A helical protein surface that mixes nonpolar and charged side chains poses a double problem: a binder must cover the greasy patches while finding partners for the polar groups it buries beside them. Here that surface belonged to a formate dehydrogenase from Halieaceae (possibly a single domain of it), and the binder was a nanobody. No binder was made or assayed, and all structures and binding effects are predictions.

Target sequence: MTTAGQTAHLVKMANQIALNFGERRDSKLAAQRTVQHLEKFWTPAMREQLSAYATSDGEALSPDLVQALAETPNTLR

Starting nanobody: QVQLVESGGGSVQAGGSLRLSCAASGQTLRNYDLGWFRQAPGKEREGVAALITRSGFAYYADSVKGRFTVSLDNAKNTVYLQMNSLKPEDTALYYCAALDTRKVGTSGSDDNLYWGQGTQVTVSA

Residues are numbered sequentially along each chain, without antibody conventions. Initially, the binder's CDR2 loop lay against target Met13, Ile17, Asn20 and Phe21, while CDR3 reached toward Gln36 and Lys40. Residues from all three CDRs and the framework surrounded target Phe41. Each trial modified the best design so far, called the template.

## Trial 1: A50W/R54E

For predicted binding, the CDR2 pair A50W/R54E was beneficial. Ala50 had touched only target Phe41, whereas Trp50 also reached Trp42 and hydrogen-bonded to the Phe41 backbone. Arg54 had faced the like charges of target Arg25 and Arg33, whereas Glu54 formed a salt bridge with Arg33. Either mutation might have helped, but the trial could not separate them. Both entered the template.

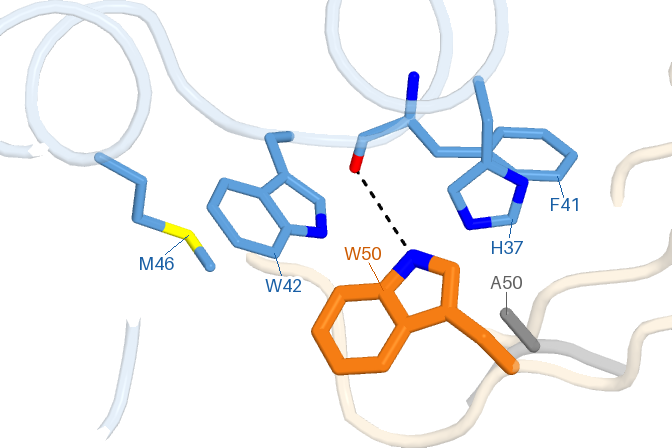
A50W beside target His37, Phe41, Trp42 and Met46, with the old side chain gray, the new one orange and target residues blue. These views use one predicted model apiece and draw its polar contacts as dashes; the discussion ignores those that don't recur across predictions.

## Trial 2: W50L

With W50L in place, the binder was predicted to hold the target more loosely. Leucine still touched target Phe41 but lost Trp42 and, lacking the indole NH, the backbone hydrogen bond. Those losses, or a poor fit of the branched side chain, may have been responsible. Trp50 stayed.

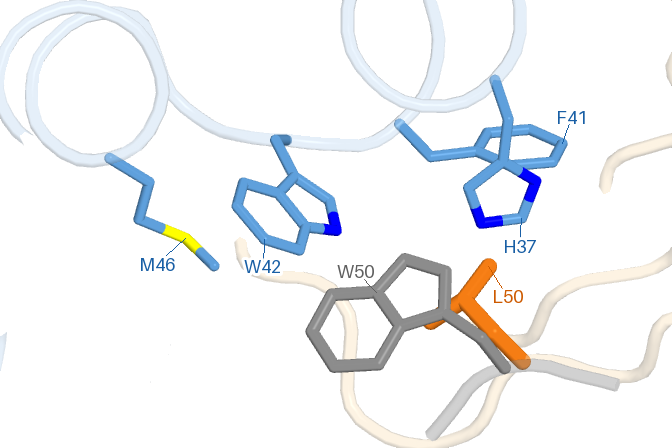
W50L with target His37, Phe41, Trp42 and Met46.

## Trial 3: F57Y/L99S

The F57Y/L99S variant showed essentially unchanged predicted binding. In CDR2, Tyr57 kept phenylalanine's contacts with target Gln16 and Asn20 and added Ile17. In CDR3, the smaller Ser99 retained target Phe41 but lost Gln36 and Lys40, and binder Asp110 lost its salt bridge to Lys40. Gains and losses may have cancelled, and neither mutation was kept.

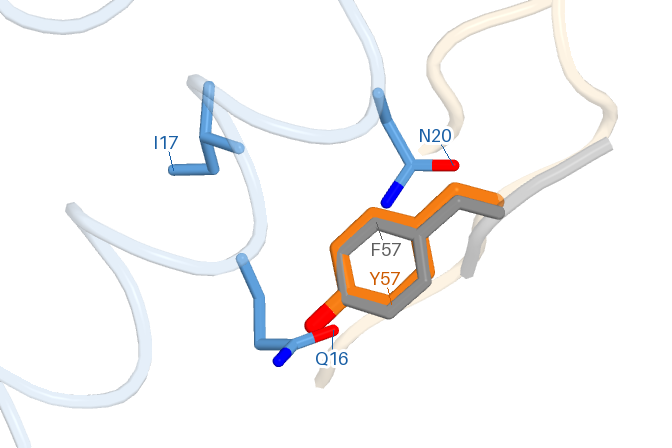
F57Y with target Gln16, Ile17 and Asn20.

## Trial 4: S55E

Carrying S55E, the binder formed a weaker modelled interaction than the template did. The hydroxyl of Ser55, in CDR2, had hydrogen-bonded to target Asn20. Glutamate touched that residue without the bond, suggesting that a longer, charged side chain suited the spot poorly. Serine was retained.

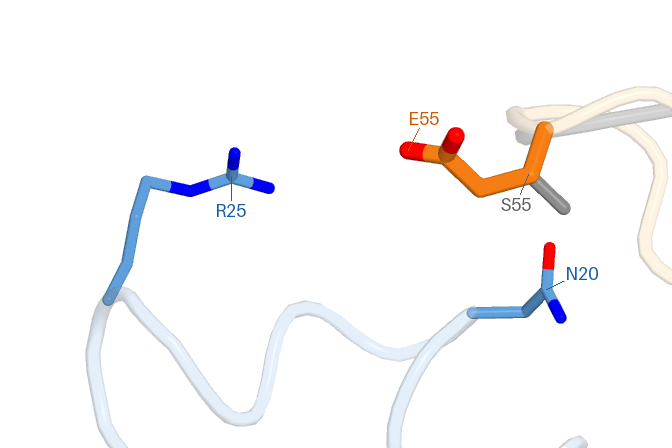
S55E near target Asn20 and Arg25.

## Trial 5: V104P

V104P was expected to improve binding. Val104, in CDR3, had rested against target Arg33, yet proline made no persistent target contact, although binder Ala97 now met target Phe41. Direct contacts therefore explained little. Proline restricts the backbone and may have favored a useful loop conformation. It joined the template.

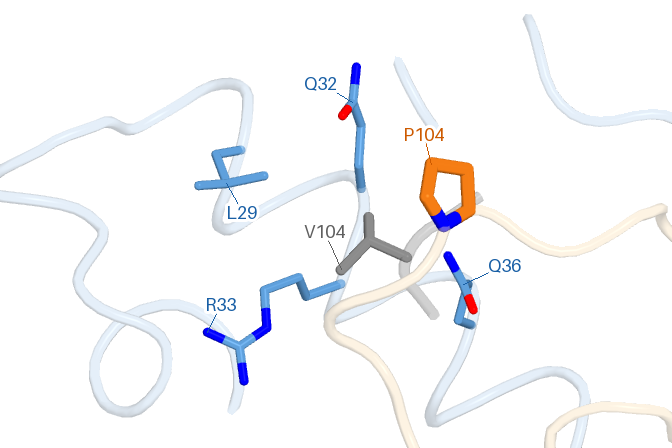
V104P near target Leu29, Gln32, Arg33 and Gln36.

## Trial 6: F57L

F57L was severely harmful to predicted binding. Phe57 had lain against target Gln16 and Asn20, but the leucine variant could not be placed reliably on the target. Since tyrosine had been tolerated in trial 3, a flat aromatic ring probably covered these amide side chains better than a branched aliphatic group. The mutation was discarded.

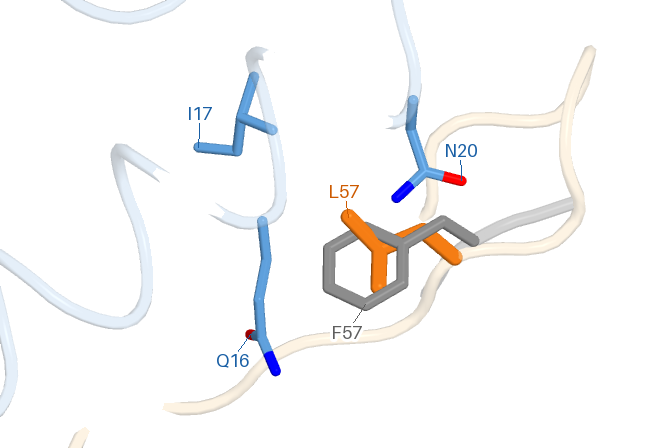
F57L with target Gln16, Ile17 and Asn20.

## Trial 7: T101N

Once T101N was introduced, the modelled binder held the target more tightly. Thr101, in CDR3, had touched target Phe21 and hydrogen-bonded to Arg33. Asparagine gave up Phe21 but made backbone-mediated hydrogen bonds with Arg33 and also bonded to Gln36. Its amide, both donor and acceptor, plausibly suited this polar stretch of helix. Binder Leu99 also gained contact with target Gln36, and Pro104 with Leu29 and Gln32. Asn101 was carried forward.

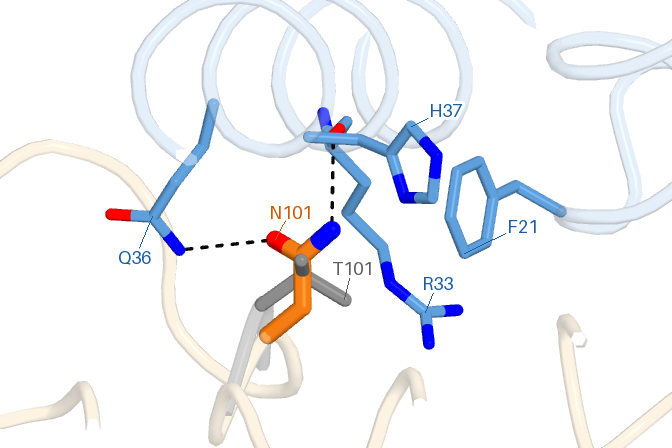
T101N among target Phe21, Arg33, Gln36 and His37.

## Trial 8: S55Y/Y59F

The S55Y/Y59F variant showed far poorer predicted binding and had no credible bound arrangement. In CDR2, Ser55 had bonded to target Asn20, while Tyr59 had covered Met13 and Ile17 and hydrogen-bonded to His37 and Trp42. Added bulk at 55, removal of the hydroxyl at 59, or both could have been responsible. Neither mutation was retained.

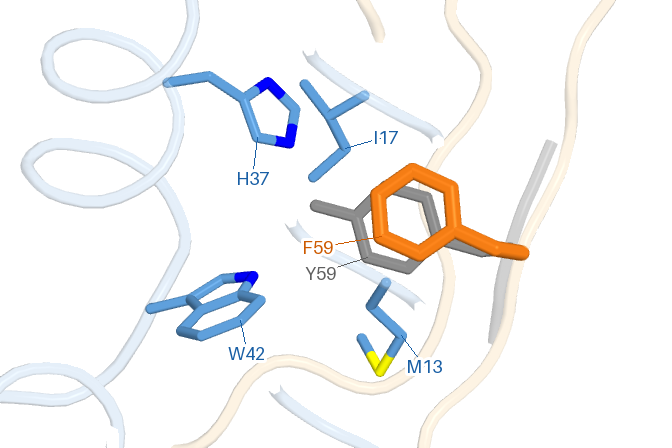
Y59F with target Met13, Ile17, His37 and Trp42.

## Trial 9: I52L

Carrying I52L, the binder roughly matched the template in computed affinity. Leucine preserved this CDR2 position's contacts with target Ile17 and Phe21 while losing Asn20. The nonpolar patch apparently accepted either isomer, and Ile52 remained.

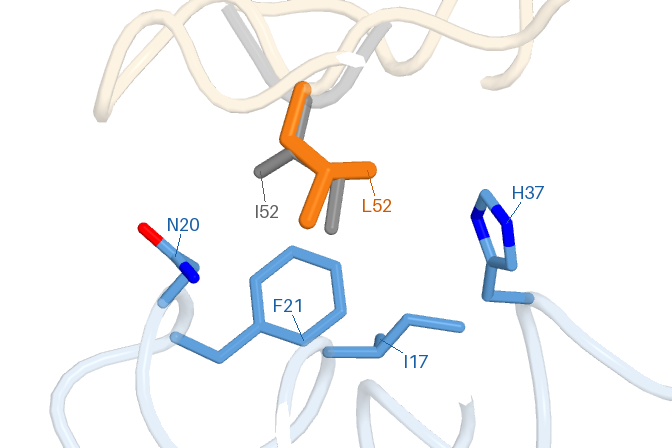
I52L with target Ile17, Asn20, Phe21 and His37.

## Trial 10: E54Y

E54Y was expected to leave binding about as it was. Tyrosine gave up the salt bridge to target Arg33 and only grazed Asn20. Elsewhere, binder Asp62 gained a hydrogen bond to target His9, and the backbone of binder Arg102 bonded to Arg33. The salt bridge thus seemed dispensable or replaceable, though Glu54 stayed.

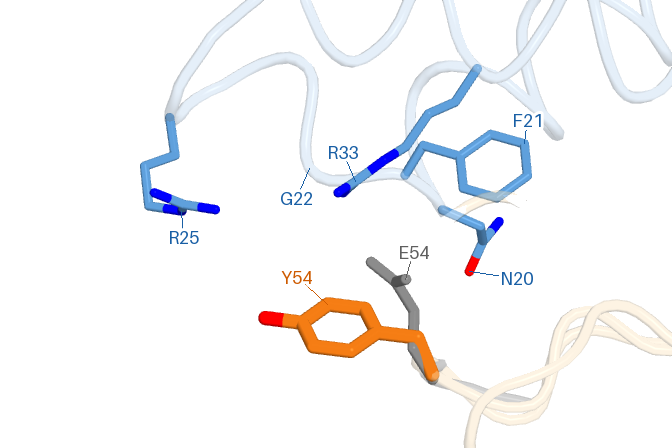
E54Y near target Asn20, Phe21, Arg25 and Arg33.

## Trial 11: S55T

For predicted binding, S55T was inconsequential. Threonine, unlike glutamate, preserved the hydrogen bond to target Asn20, consistent with a preference for a small hydroxyl-bearing residue. A backbone bond from binder Gly108 to target Glu39 disappeared without evident cost. The template kept serine.

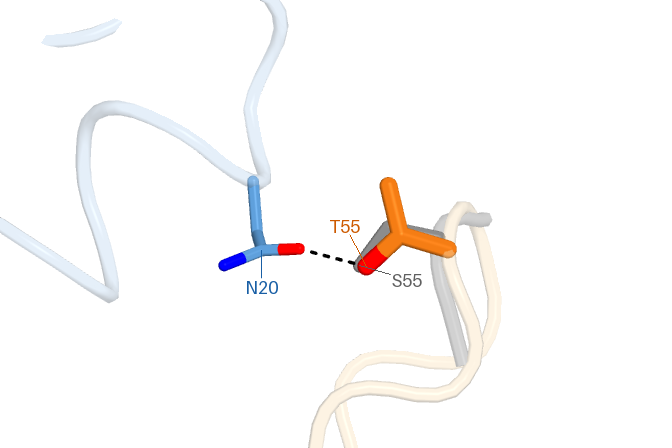
S55T beside target Asn20.

## Trial 12: D33G/L99M

With D33G/L99M installed, the binder was predicted to bind far more loosely. In the template, Asp33 of CDR1 touched target Phe21 and Phe41 and hydrogen-bonded to His37, whereas glycine merely brushed Phe41. Met99 kept target Lys40 and Phe41 but exchanged Gln36 for His37, and binder Asn101 lost its hold on Arg33. Removing the aspartate was a plausible cause, but its effect was not isolated. The pair was rejected.

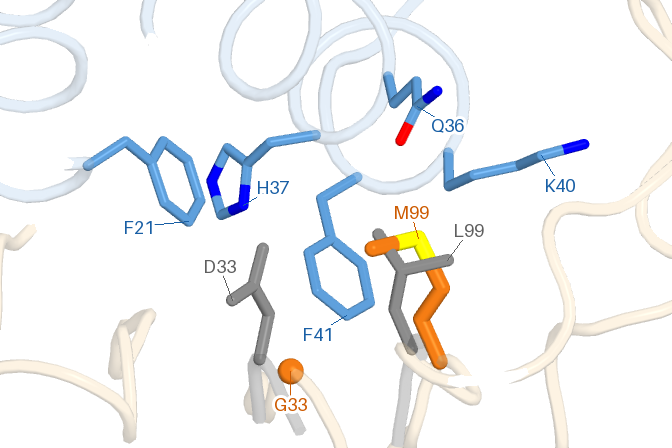
D33G/L99M with target Phe21, Gln36, His37, Lys40 and Phe41.

## Trial 13: W50A

The W50A reversion showed little change in predicted binding. In this template, Trp50 contacted only target Phe41, as did alanine, although binder Leu113 lost touch with that ring. Tryptophan's earlier hydrogen bond was already absent, perhaps explaining why it could be spared. Leucine's penalty in trial 2 may therefore have reflected its shape or the earlier template. Trp50 remained.

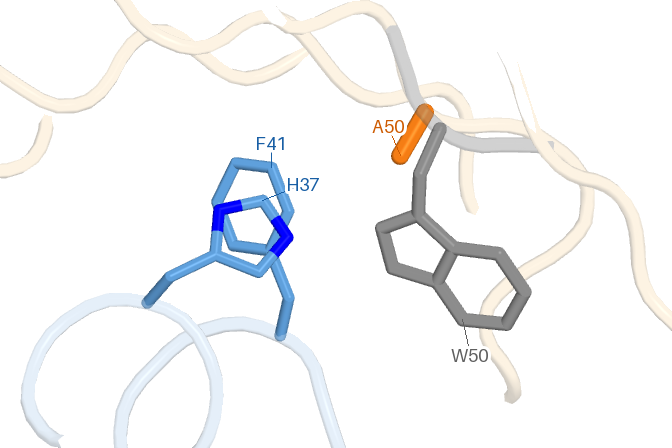
W50A beside target His37 and Phe41.

## Trial 14: E54R

Carrying the reversion E54R, the binder had about the template's modelled affinity. Arginine lost the salt bridge to target Arg33 and found no lasting partner, while the backbone of binder Arg102 again bonded to Arg33. Charge at 54 apparently mattered little here, so neither mutation from trial 1 seemed individually necessary in this template. Glu54 was kept.

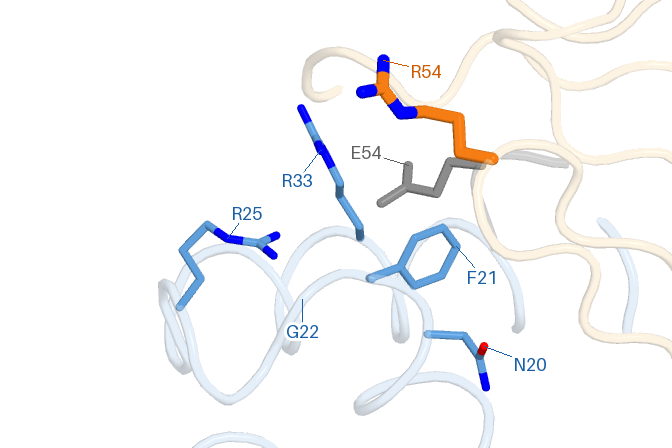
E54R near target Asn20, Phe21, Arg25 and Arg33.

## Trial 15: D33M/N112W

D33M/N112W was expected to weaken binding greatly, and no dependable complex emerged. Asp33 had bonded to target His37, and Asn112 of CDR3 to Gln36. Larger, mostly nonpolar replacements could have disrupted either bond or crowded the interface. Suspicion again fell on position 33, though again alongside a second mutation. Both were discarded.

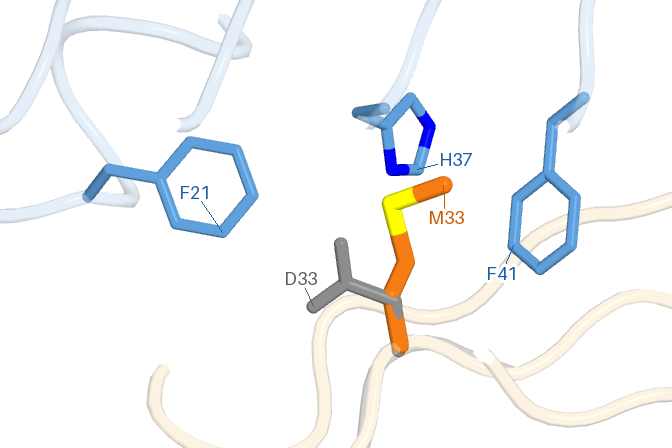
D33M with target Phe21, His37 and Phe41, the variant superimposed on the earlier design's pose.

## Trial 16: S107T

S107T made little difference to predicted binding. Ser107, in CDR3, had only skimmed target Glu39 and Thr72, and threonine made no sustained contact. Binder Gly108 again lost its bond to Glu39, suggesting that this edge contributed little. Serine stayed.

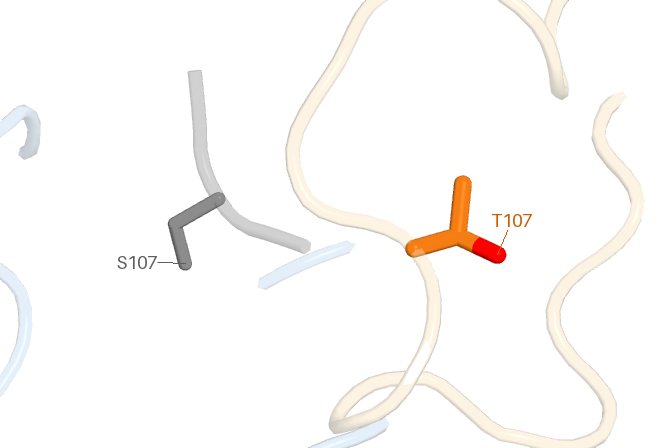
S107T, with the old binder superimposed on the new pose and no target residue near enough to draw.

## Trial 17: G35L

Once G35L was introduced, predicted binding fell sharply, and the binder's position became uncertain. Gly35, in CDR1, had made only slight contact with target Phe41. Lacking a side chain, it probably left room for that ring or for neighboring binder residues, room that leucine would fill. Glycine was retained.

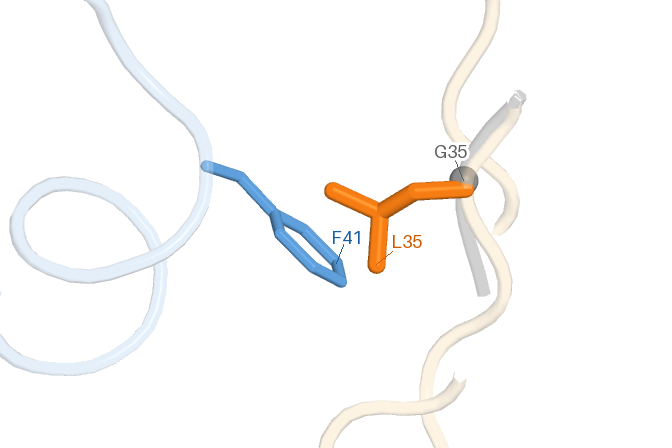
G35L beside target Phe41, the variant superimposed on the earlier design's pose.

## Trial 18: D110G

The D110G variant showed about the same predicted binding. Glycine abolished this CDR3 position's salt bridge to target Lys40, and binder Gly108 lost its bond to Glu39. Ion pairs near solvent often contribute little because water competes for both charges, which may have applied here. The template was unchanged.

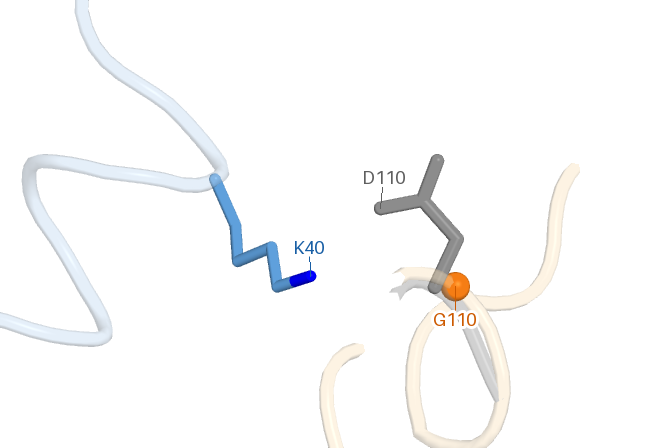
D110G beside target Lys40.

## What the predictions favored

The best design carried A50W/R54E/T101N/V104P. Its interface was modelled with confidence, and its predicted binding was far better than that of the starting nanobody.

Final sequence: QVQLVESGGGSVQAGGSLRLSCAASGQTLRNYDLGWFRQAPGKEREGVAWLITESGFAYYADSVKGRFTVSLDNAKNTVYLQMNSLKPEDTALYYCAALDNRKPGTSGSDDNLYWGQGTQVTVSA

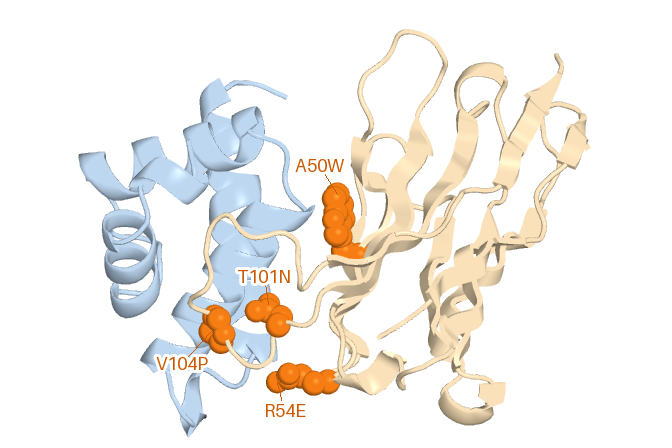
The final complex, with the target pale blue, the binder pale orange and side chains differing from the start as orange spheres.

The predictions favored enclosing target Phe41 with binder Phe37, Leu99, Leu113 and tryptophan or alanine at 50, while keeping glycine at 35. Along the target helix from Met13 to Phe21, they favored isoleucine or leucine at binder position 52, a small hydroxyl at 55 and an aromatic ring at 57. Binder Asp33 and Tyr59, both bonded to target His37, appeared worth preserving, although neither was mutated alone. In CDR3, the clearest predicted gains came from asparagine at 101, facing target Arg33 and Gln36, and proline at 104.

The salt bridges from binder positions 54 and 110 seemed individually optional. The predictions argued against leucine at 35, 50 or 57, glutamate at 55, and paired mutations that removed polar groups around target His37.